Side-chain changes in a minibinder against the toxin PasT

Target, the persistence and stress-resistance toxin PasT from Betaproteobacteria: MPTVRKSVIVARPAEALFALVDDVEQYPSFLPWCSGATLIERTPTITQGRIEIDYHGLKSHVATINRKEPPEWMHLDFTEGPFERFHGHWHFTPLGADGCRVEFALDYAFDSKAIELVLGPVFGHIAETLVDRFVARAEAQNP

Starting binder, 64 residues: MSDDDRDLRELRRALAAAYEHLEPRVEALRSDSPGDDSRERREDVAVIERSERRVARALRRMEQ

A model of the two together, with the target as the first chain:
Amino acid sequence: MPTVRKSVIVARPAEALFALVDDVEQYPSFLPWCSGATLIERTPTITQGRIEIDYHGLKSHVATINRKEPPEWMHLDFTEGPFERFHGHWHFTPLGADGCRVEFALDYAFDSKAIELVLGPVFGHIAETLVDRFVARAEAQNP
Amino acid sequence: MSDDDRDLRELRRALAAAYEHLEPRVEALRSDSPGDDSRERREDVAVIERSERRVARALRRMEQ
Repeated sequence: MPTVRKSVIVARPAEALFALVDDVEQYPSFLPWCSGATLIERTPTITQGRIEIDYHGLKSHVATINRKEPPEWMHLDFTEGPFERFHGHWHFTPLGADGCRVEFALDYAFDSKAIELVLGPVFGHIAETLVDRFVARAEAQNP
Repeated sequence: MSDDDRDLRELRRALAAAYEHLEPRVEALRSDSPGDDSRERREDVAVIERSERRVARALRRMEQ
């Protein structure tokens, strides 16, 4: 059962990283595998969205309901997707005024063996590179 | 015929269909190389090749 854990220190405030992660409707603009995004609901404590995945013709989707406490943490549970289970966690720890530690953890399992065999490497790659893509986006923004 | 046998046949059909889609994807990605040999392209090729190999191996086991 795949488990992904990433930790990185970024020279940007925690609020900046949190905002990029929470802005699900902007994912297609900087995540190459994300072919579409729909914001379903955003409140101070919940962001619910759906993303479409297209990785070189291998297509999937995931919809999640994200419980959050800005800018500190976000917990992701799936509402739609090819999963038996899917739990994610983001944590953003301030390191002074201009830095933070970004932590990401994801635990998931597919609900079908055929889907696992085809999409397993794709989702593994997406999950393993996800933090780096958000960091790159944050660093492309003006300091 | 057991439910397990029917399930295996359905899985084999799904994997065979998936393989028919994966093989051209791998070929398309490779055909842009070797002149465009970025790290990102090499990683993408490796990911899709891994999917292809996993599906092919599963299909071979089902033929035994």

The site on PasT combines a largely nonpolar helical surface (A114, L117, V118, P121, V122 and H125) with a strand-and-loop segment (Y55, H56, G57 and L58). The target's K113 and R133 add positive charge. The binder meets this site with two helices.

All structures and binding outcomes here come from computed models, not measurements. Each trial changes the reference, meaning the best design so far, which at first is the starting binder.

1. On binder helix 2, I48 rests against target Y55 and L58, and V55 against target L117 and V118. Is the variant with I48W and V55W expected to keep, gain or lose binding? Result: It is likely to lose binding by a wide margin. No reliable complex emerges, perhaps because one or both tryptophans are too bulky.

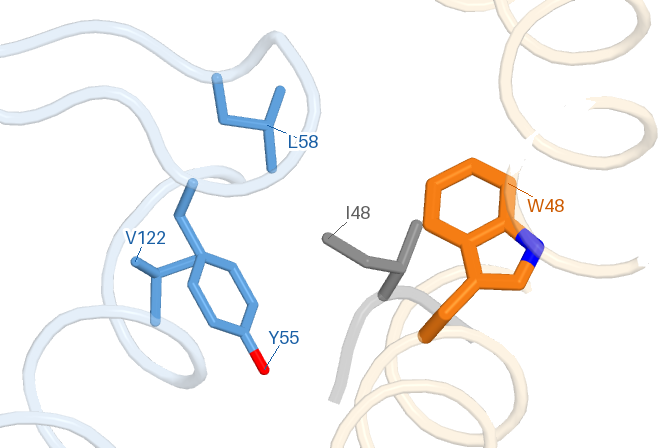
I48W overlaid on the reference pose near target Y55, L58 and V122, with the old side chain gray, the new one orange and target residues blue. Only one of the repeated predictions is pictured each time, with dashes for its possible hydrogen bonds; some don't hold up in repeat predictions, and the text doesn't count them.

2. Binder V47, on helix 2, sits among target Y55, P121, V122 and H125. Could V47T give a tighter hold? Result: No, the predicted hold is far looser, with no dependable placement. Threonine swaps a methyl for a hydroxyl, which may be costly to bury in this particular design.

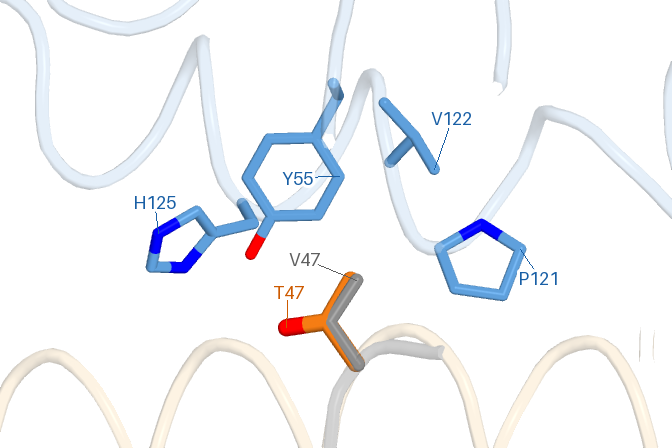
V47T among target Y55, P121, V122 and H125.

3. On binder helix 2, E43 grazes target Y55 and H125, while V55 meets target L117 and V118. How should E43M with V55W affect complex formation? Result: It is predicted to be strongly disfavoured. The binder finds no convincing position. V55W, shared with trial 1, is a suspect, though neither trial isolates it.

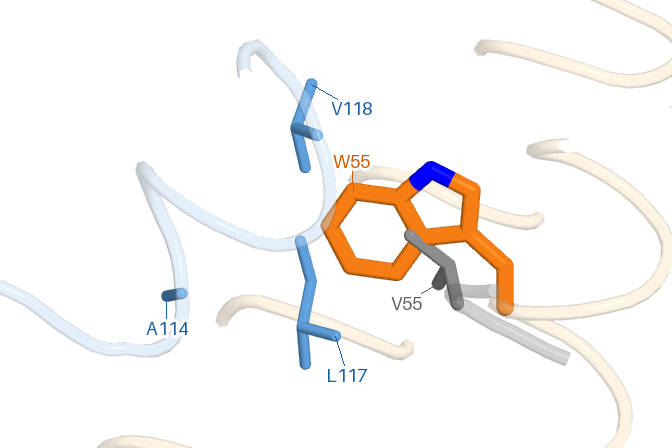
V55W overlaid on the reference pose near target A114, L117 and V118.

4. Binder L29, on helix 1, touches target H56, and R50, on helix 2, touches target P121. Do L29F and R50H bring a gain in affinity? Result: No, predicted affinity falls sharply. Either new ring might fit less well than the flexible chain it replaces, but the model is too uncertain to tell.

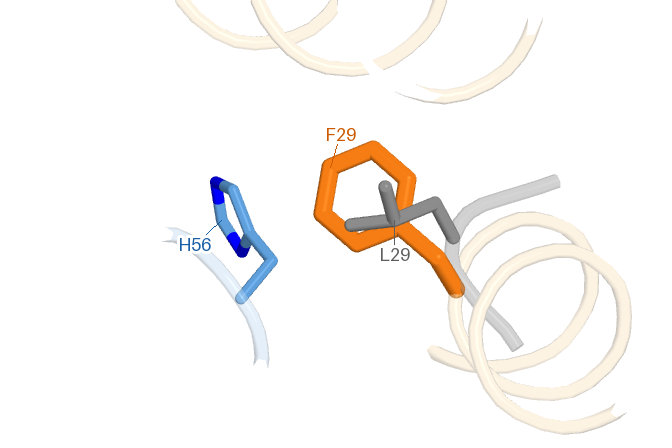
L29F beside target H56.

5. Binder I48 lies against target Y55 and L58. Would I48L keep, gain or lose binding? Result: It is predicted to gain binding, and I48L enters the reference. Leucine touches the same residues, so the contacts alone do not explain the gain. Moving the branch away from the backbone may improve the fit and favour the helix.

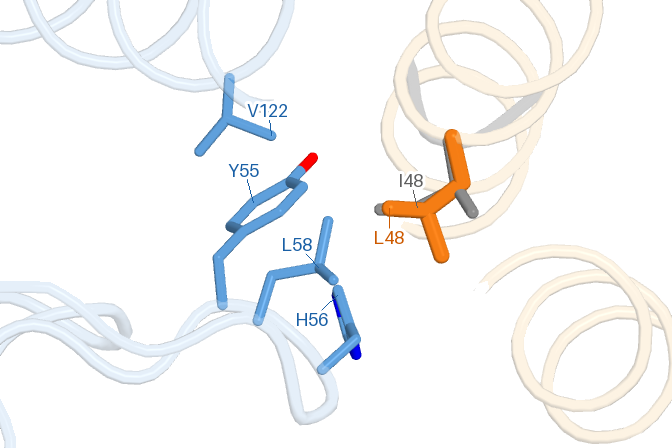
I48L with target Y55, H56, L58 and V122.

6. On binder helix 2, D44 hydrogen-bonds to and rests against target Y55 and H56, and R50 meets target P121. Could D44A with R50N tighten the hold? Result: No, the modelled hold is looser. Both new residues still touch these partners, but alanine cannot make the hydrogen bonds. Binder R54 also loses its bonds to the backbone of target E116 and L117. These losses probably outweigh new contacts from binder E43 to target H125 and binder S51 to target P121.

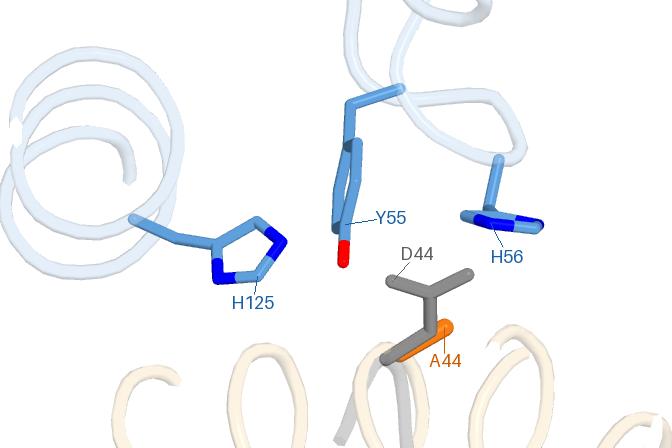
D44A with target Y55, H56 and H125.

7. Binder V47 nestles among target Y55, P121, V122 and H125, sharing P121 with binder R50. What would V47W with R50G do to complex formation? Result: It is predicted to be heavily disfavoured, with no settled arrangement. Tryptophan may overfill the space, and glycine may weaken the helix.

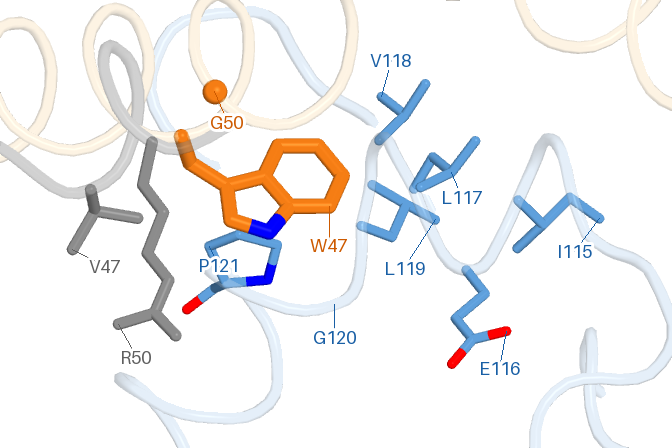
V47W and R50G overlaid on the reference pose beside target I115 through P121.

8. On binder helix 2, E40 forms a salt bridge with target R133, and A58 only brushes target L117. Are E40Y and A58L a gain-of-affinity pair? Result: No, computed affinity drops steeply, and the binder's placement is uncertain. Tyrosine lacks the charge for the salt bridge, a plausible cause, although A58L may contribute.

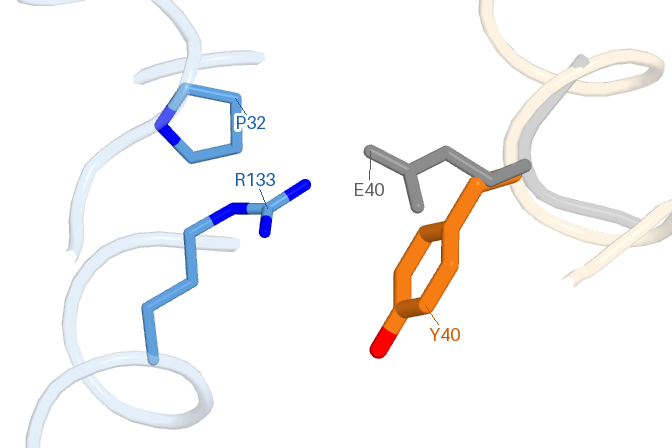
E40Y near target P32 and R133.

9. Binder S51, on helix 2, touches target V118 and hydrogen-bonds to its backbone. Is S51L expected to keep, gain or lose binding? Result: A large loss is expected, with no credible complex. Leucine cannot make that bond and is probably too big to sit so near the target backbone.

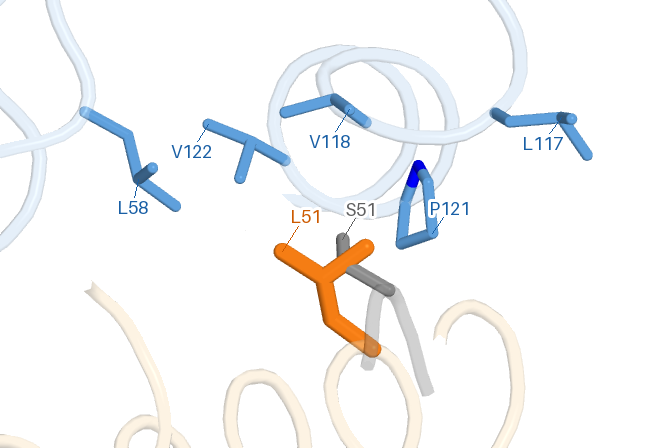
S51L with target L58, L117, V118, P121 and V122.

10. Binder L11, on helix 1, touches target A114, while binder E40 pairs with target R133 and binder S51 bonds to target V118. Could L11E, E40V and S51Y give a tighter hold? Result: No, a much looser one is predicted, without a clear binding position. Losing a nonpolar contact, losing the salt bridge and crowding position 51 could each contribute.

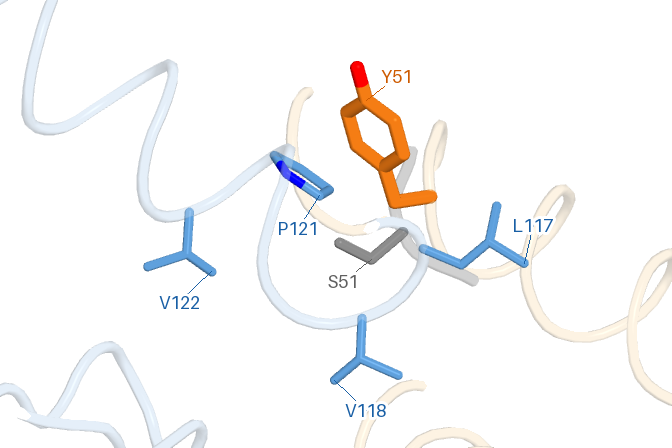
S51Y with target L117, V118, P121 and V122.

11. Binder V55 leans on target L117 and V118. How should V55Y affect complex formation? Result: It is predicted to be strongly disfavoured, and no trustworthy complex appears. Alongside the tryptophan variants, this single change suggests that position 55 lacks room for an aromatic ring.

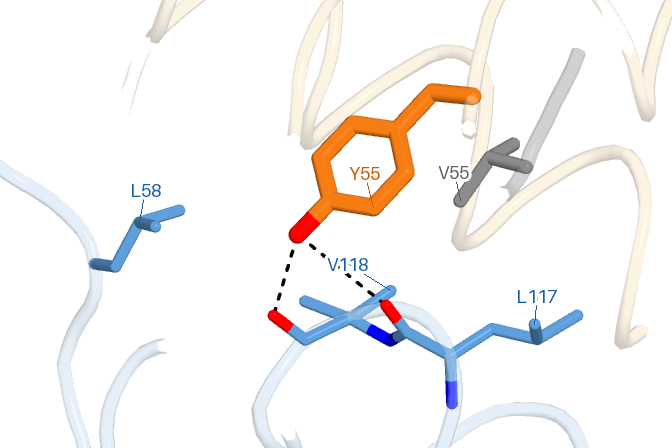
V55Y near target L58, L117 and V118.

12. Binder D44 hydrogen-bonds to target Y55 and H56. Is D44L a gain-of-affinity change? Result: No, predicted affinity is greatly reduced, and the binder has no definite position. Like alanine, leucine gives up the hydrogen bonds, and its bulk may add a further penalty.

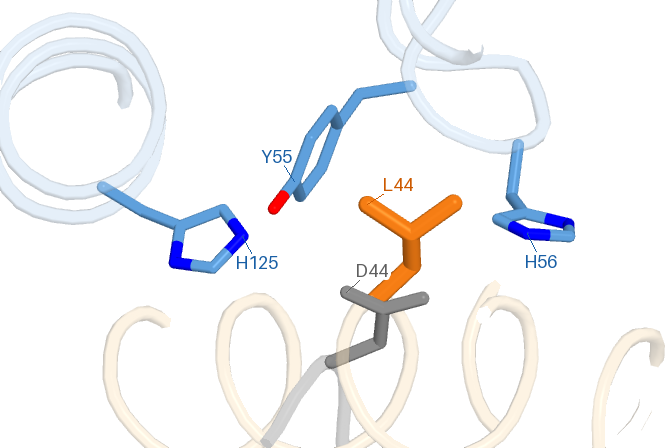
D44L with target Y55, H56 and H125.

13. On binder helix 2, R54 bonds to the backbone of target E116 and L117 and lies against L117 and P121. Binder A58 grazes target L117. Would R54L with A58E keep, gain or lose binding? Result: A gain is predicted, and both changes join I48L in the reference. Binder L54 gives up the hydrogen bonds but still covers target L117 and P121, while E58 meets target L117 and forms a salt bridge with target K113. The charge pair, leucine's match to a nonpolar surface, or both may be responsible.

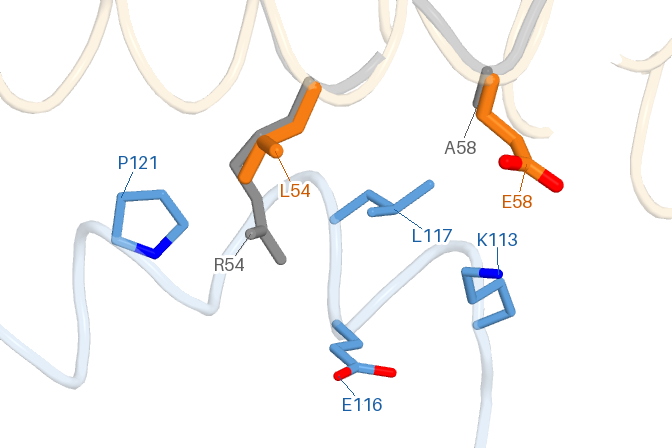
R54L and A58E with target K113, E116, L117 and P121.

14. Binder V47 contacts target Y55, P121, V122 and H125, binder R50 touches P121, and binder S51 bonds to target V118. Could V47R, R50H and S51T tighten the hold? Result: No, the computed hold is far looser, and the geometry is unreliable. Arginine may bury a bulky charge, and even threonine's extra methyl could crowd position 51.

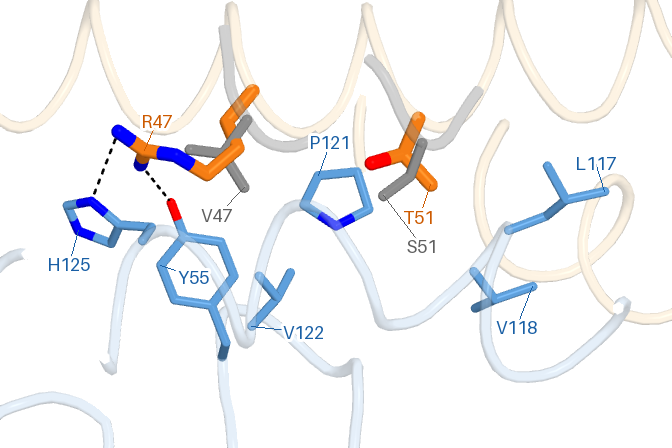
V47R and S51T with target Y55, L117, V118, P121, V122 and H125.

15. Binder R50, S51 and V55 line the target surface formed by P121, V118 and L117. What would R50V, S51W and V55Y do to complex formation? Result: It is predicted to be greatly disfavoured, leaving no clear fit. V55Y already fares badly alone, and tryptophan at 51 probably adds crowding.

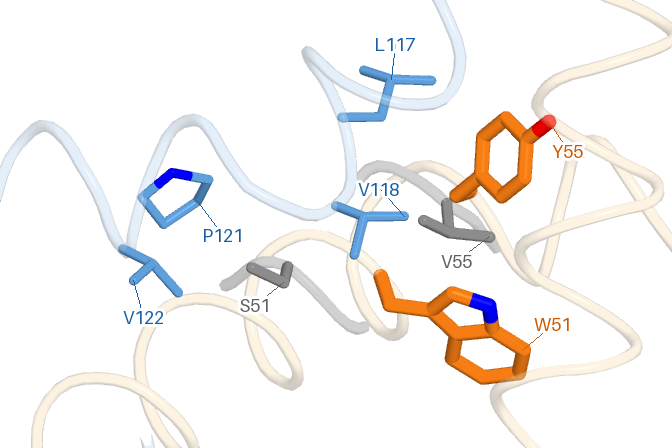
S51W and V55Y overlaid on the reference pose near target L117, V118, P121 and V122.

16. Binder A18, on helix 1, scarcely reaches target V118. Is A18G a gain-of-affinity change? Result: No, predicted affinity is about the same, so the reference keeps A18. Glycine remains a marginal contact, which may explain the indifference. Added packing of binder S51 against target P121 and binder E58 against target K113 brings no clear benefit.

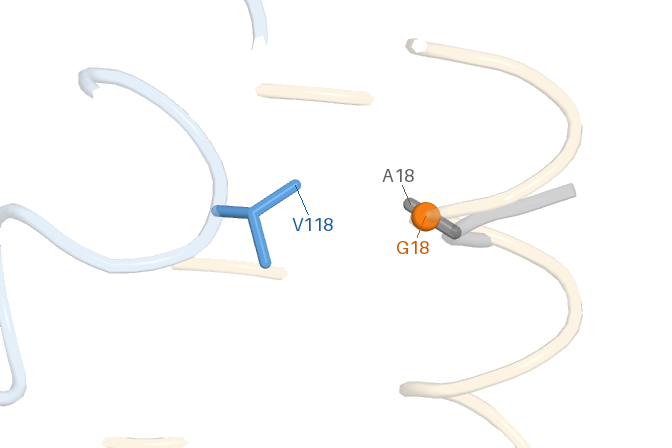
A18G near target V118.

17. On binder helix 1, D7 has no lasting target contact, while R25 bonds to the backbone of target H56 and touches G57. Is the variant with D7R and R25I expected to keep, gain or lose binding? Result: A gain is expected, and both changes enter the reference. Binder I25 lies against target H56 and G57, and binder E58 adds packing against target K113. Nonpolar cover for the loop may repay the lost hydrogen bond, though R7, still without a steady partner, could help indirectly.

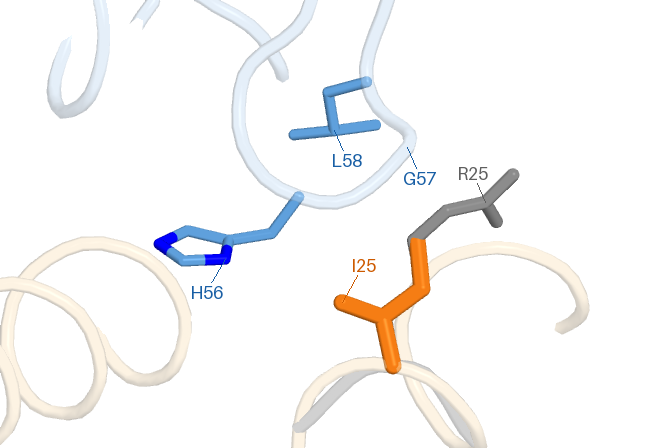
R25I with target H56, G57 and L58.

18. Binder D44 bonds to target Y55 and H56, and binder R50 touches target P121. Binder E58 pairs with target K113 and meets L117. Could D44N, R50M and E58D give a tighter hold? Result: No, the predicted hold is much looser, with no dependable complex. Asparagine may upset the hydrogen bonds, or the shorter aspartate may fall short of K113, but none of these changes is isolated.

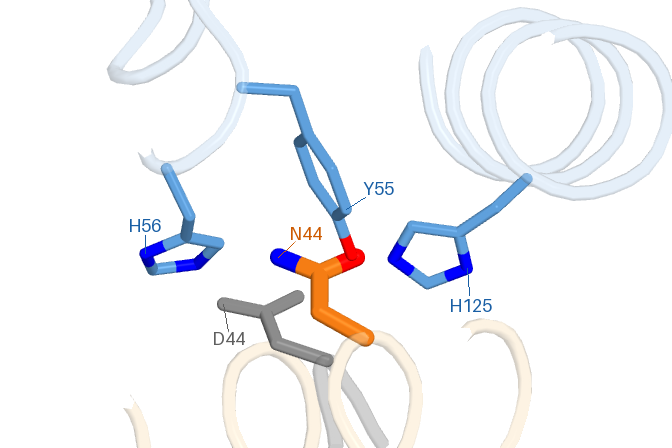
D44N overlaid on the reference pose near target Y55, H56 and H125.

19. On binder helix 1, P24 and A28 make no consistent target contact, while binder V47 sits among target Y55, P121, V122 and H125. How should P24R, A28R and V47T affect complex formation? Result: It is predicted to be favoured, and all three changes are kept. In the binder, T47 retains valine's partners, R28 brushes target H56, and R24 has no steady contact. Binder I25 now reaches target L58, while binder L11 and E58 lose packing against target K113. Replacing proline may steady helix 1. V47T alone fares very badly in trial 2, so its effect probably depends on the surrounding sequence or is offset here, and the contacts do not settle which.

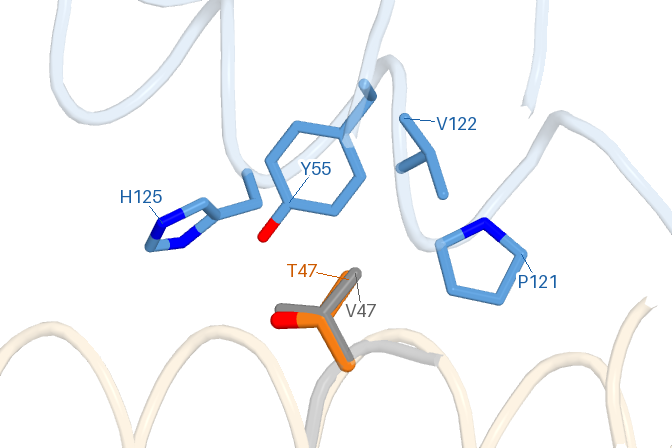
V47T with target Y55, P121, V122 and H125.

The best design comes from trial 19 and is predicted to bind far better than the start, with a confidently modelled interface. It carries D7R, P24R, R25I, A28R, V47T, I48L, R54L and A58E.

Final binder: MSDDDRRLRELRRALAAAYEHLERIVERLRSDSPGDDSRERREDVATLERSERLVARELRRMEQ

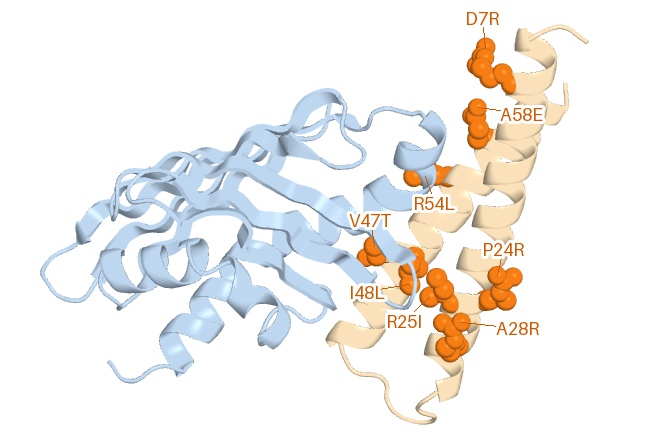
The whole final complex, with the target pale blue, the binder pale orange and side chains that differ from the start as orange spheres.

What does PasT want from a binder? The predictions favour an interface carried mainly by helix 2, with compact side chains at its centre. They prefer aspartate at 44 to bond with target Y55 and H56, and a small serine at 51 against the backbone of target V118. Leucine at 48, the only change predicted to help by itself, and valine at 55 supply nonpolar packing. Position 47 takes valine or, in the final sequence, the similarly sized threonine.

Around that centre, the favoured design places glutamates at 40 and 58 opposite target R133 and K113, and leucine at 54 over target L117 and P121. On helix 1, binder L15 meets target A114, while binder L22, I25 and L29 cover target H56 to L58 and binder H21 bonds to the backbone of target G57. None of these outer positions is tested alone.

The predictions argue against aromatic bulk at 55, and probably at 47 and 48, against enlarging S51, and against giving up the hydrogen bonds of D44. Less directly, they also discourage removing the charge at 40.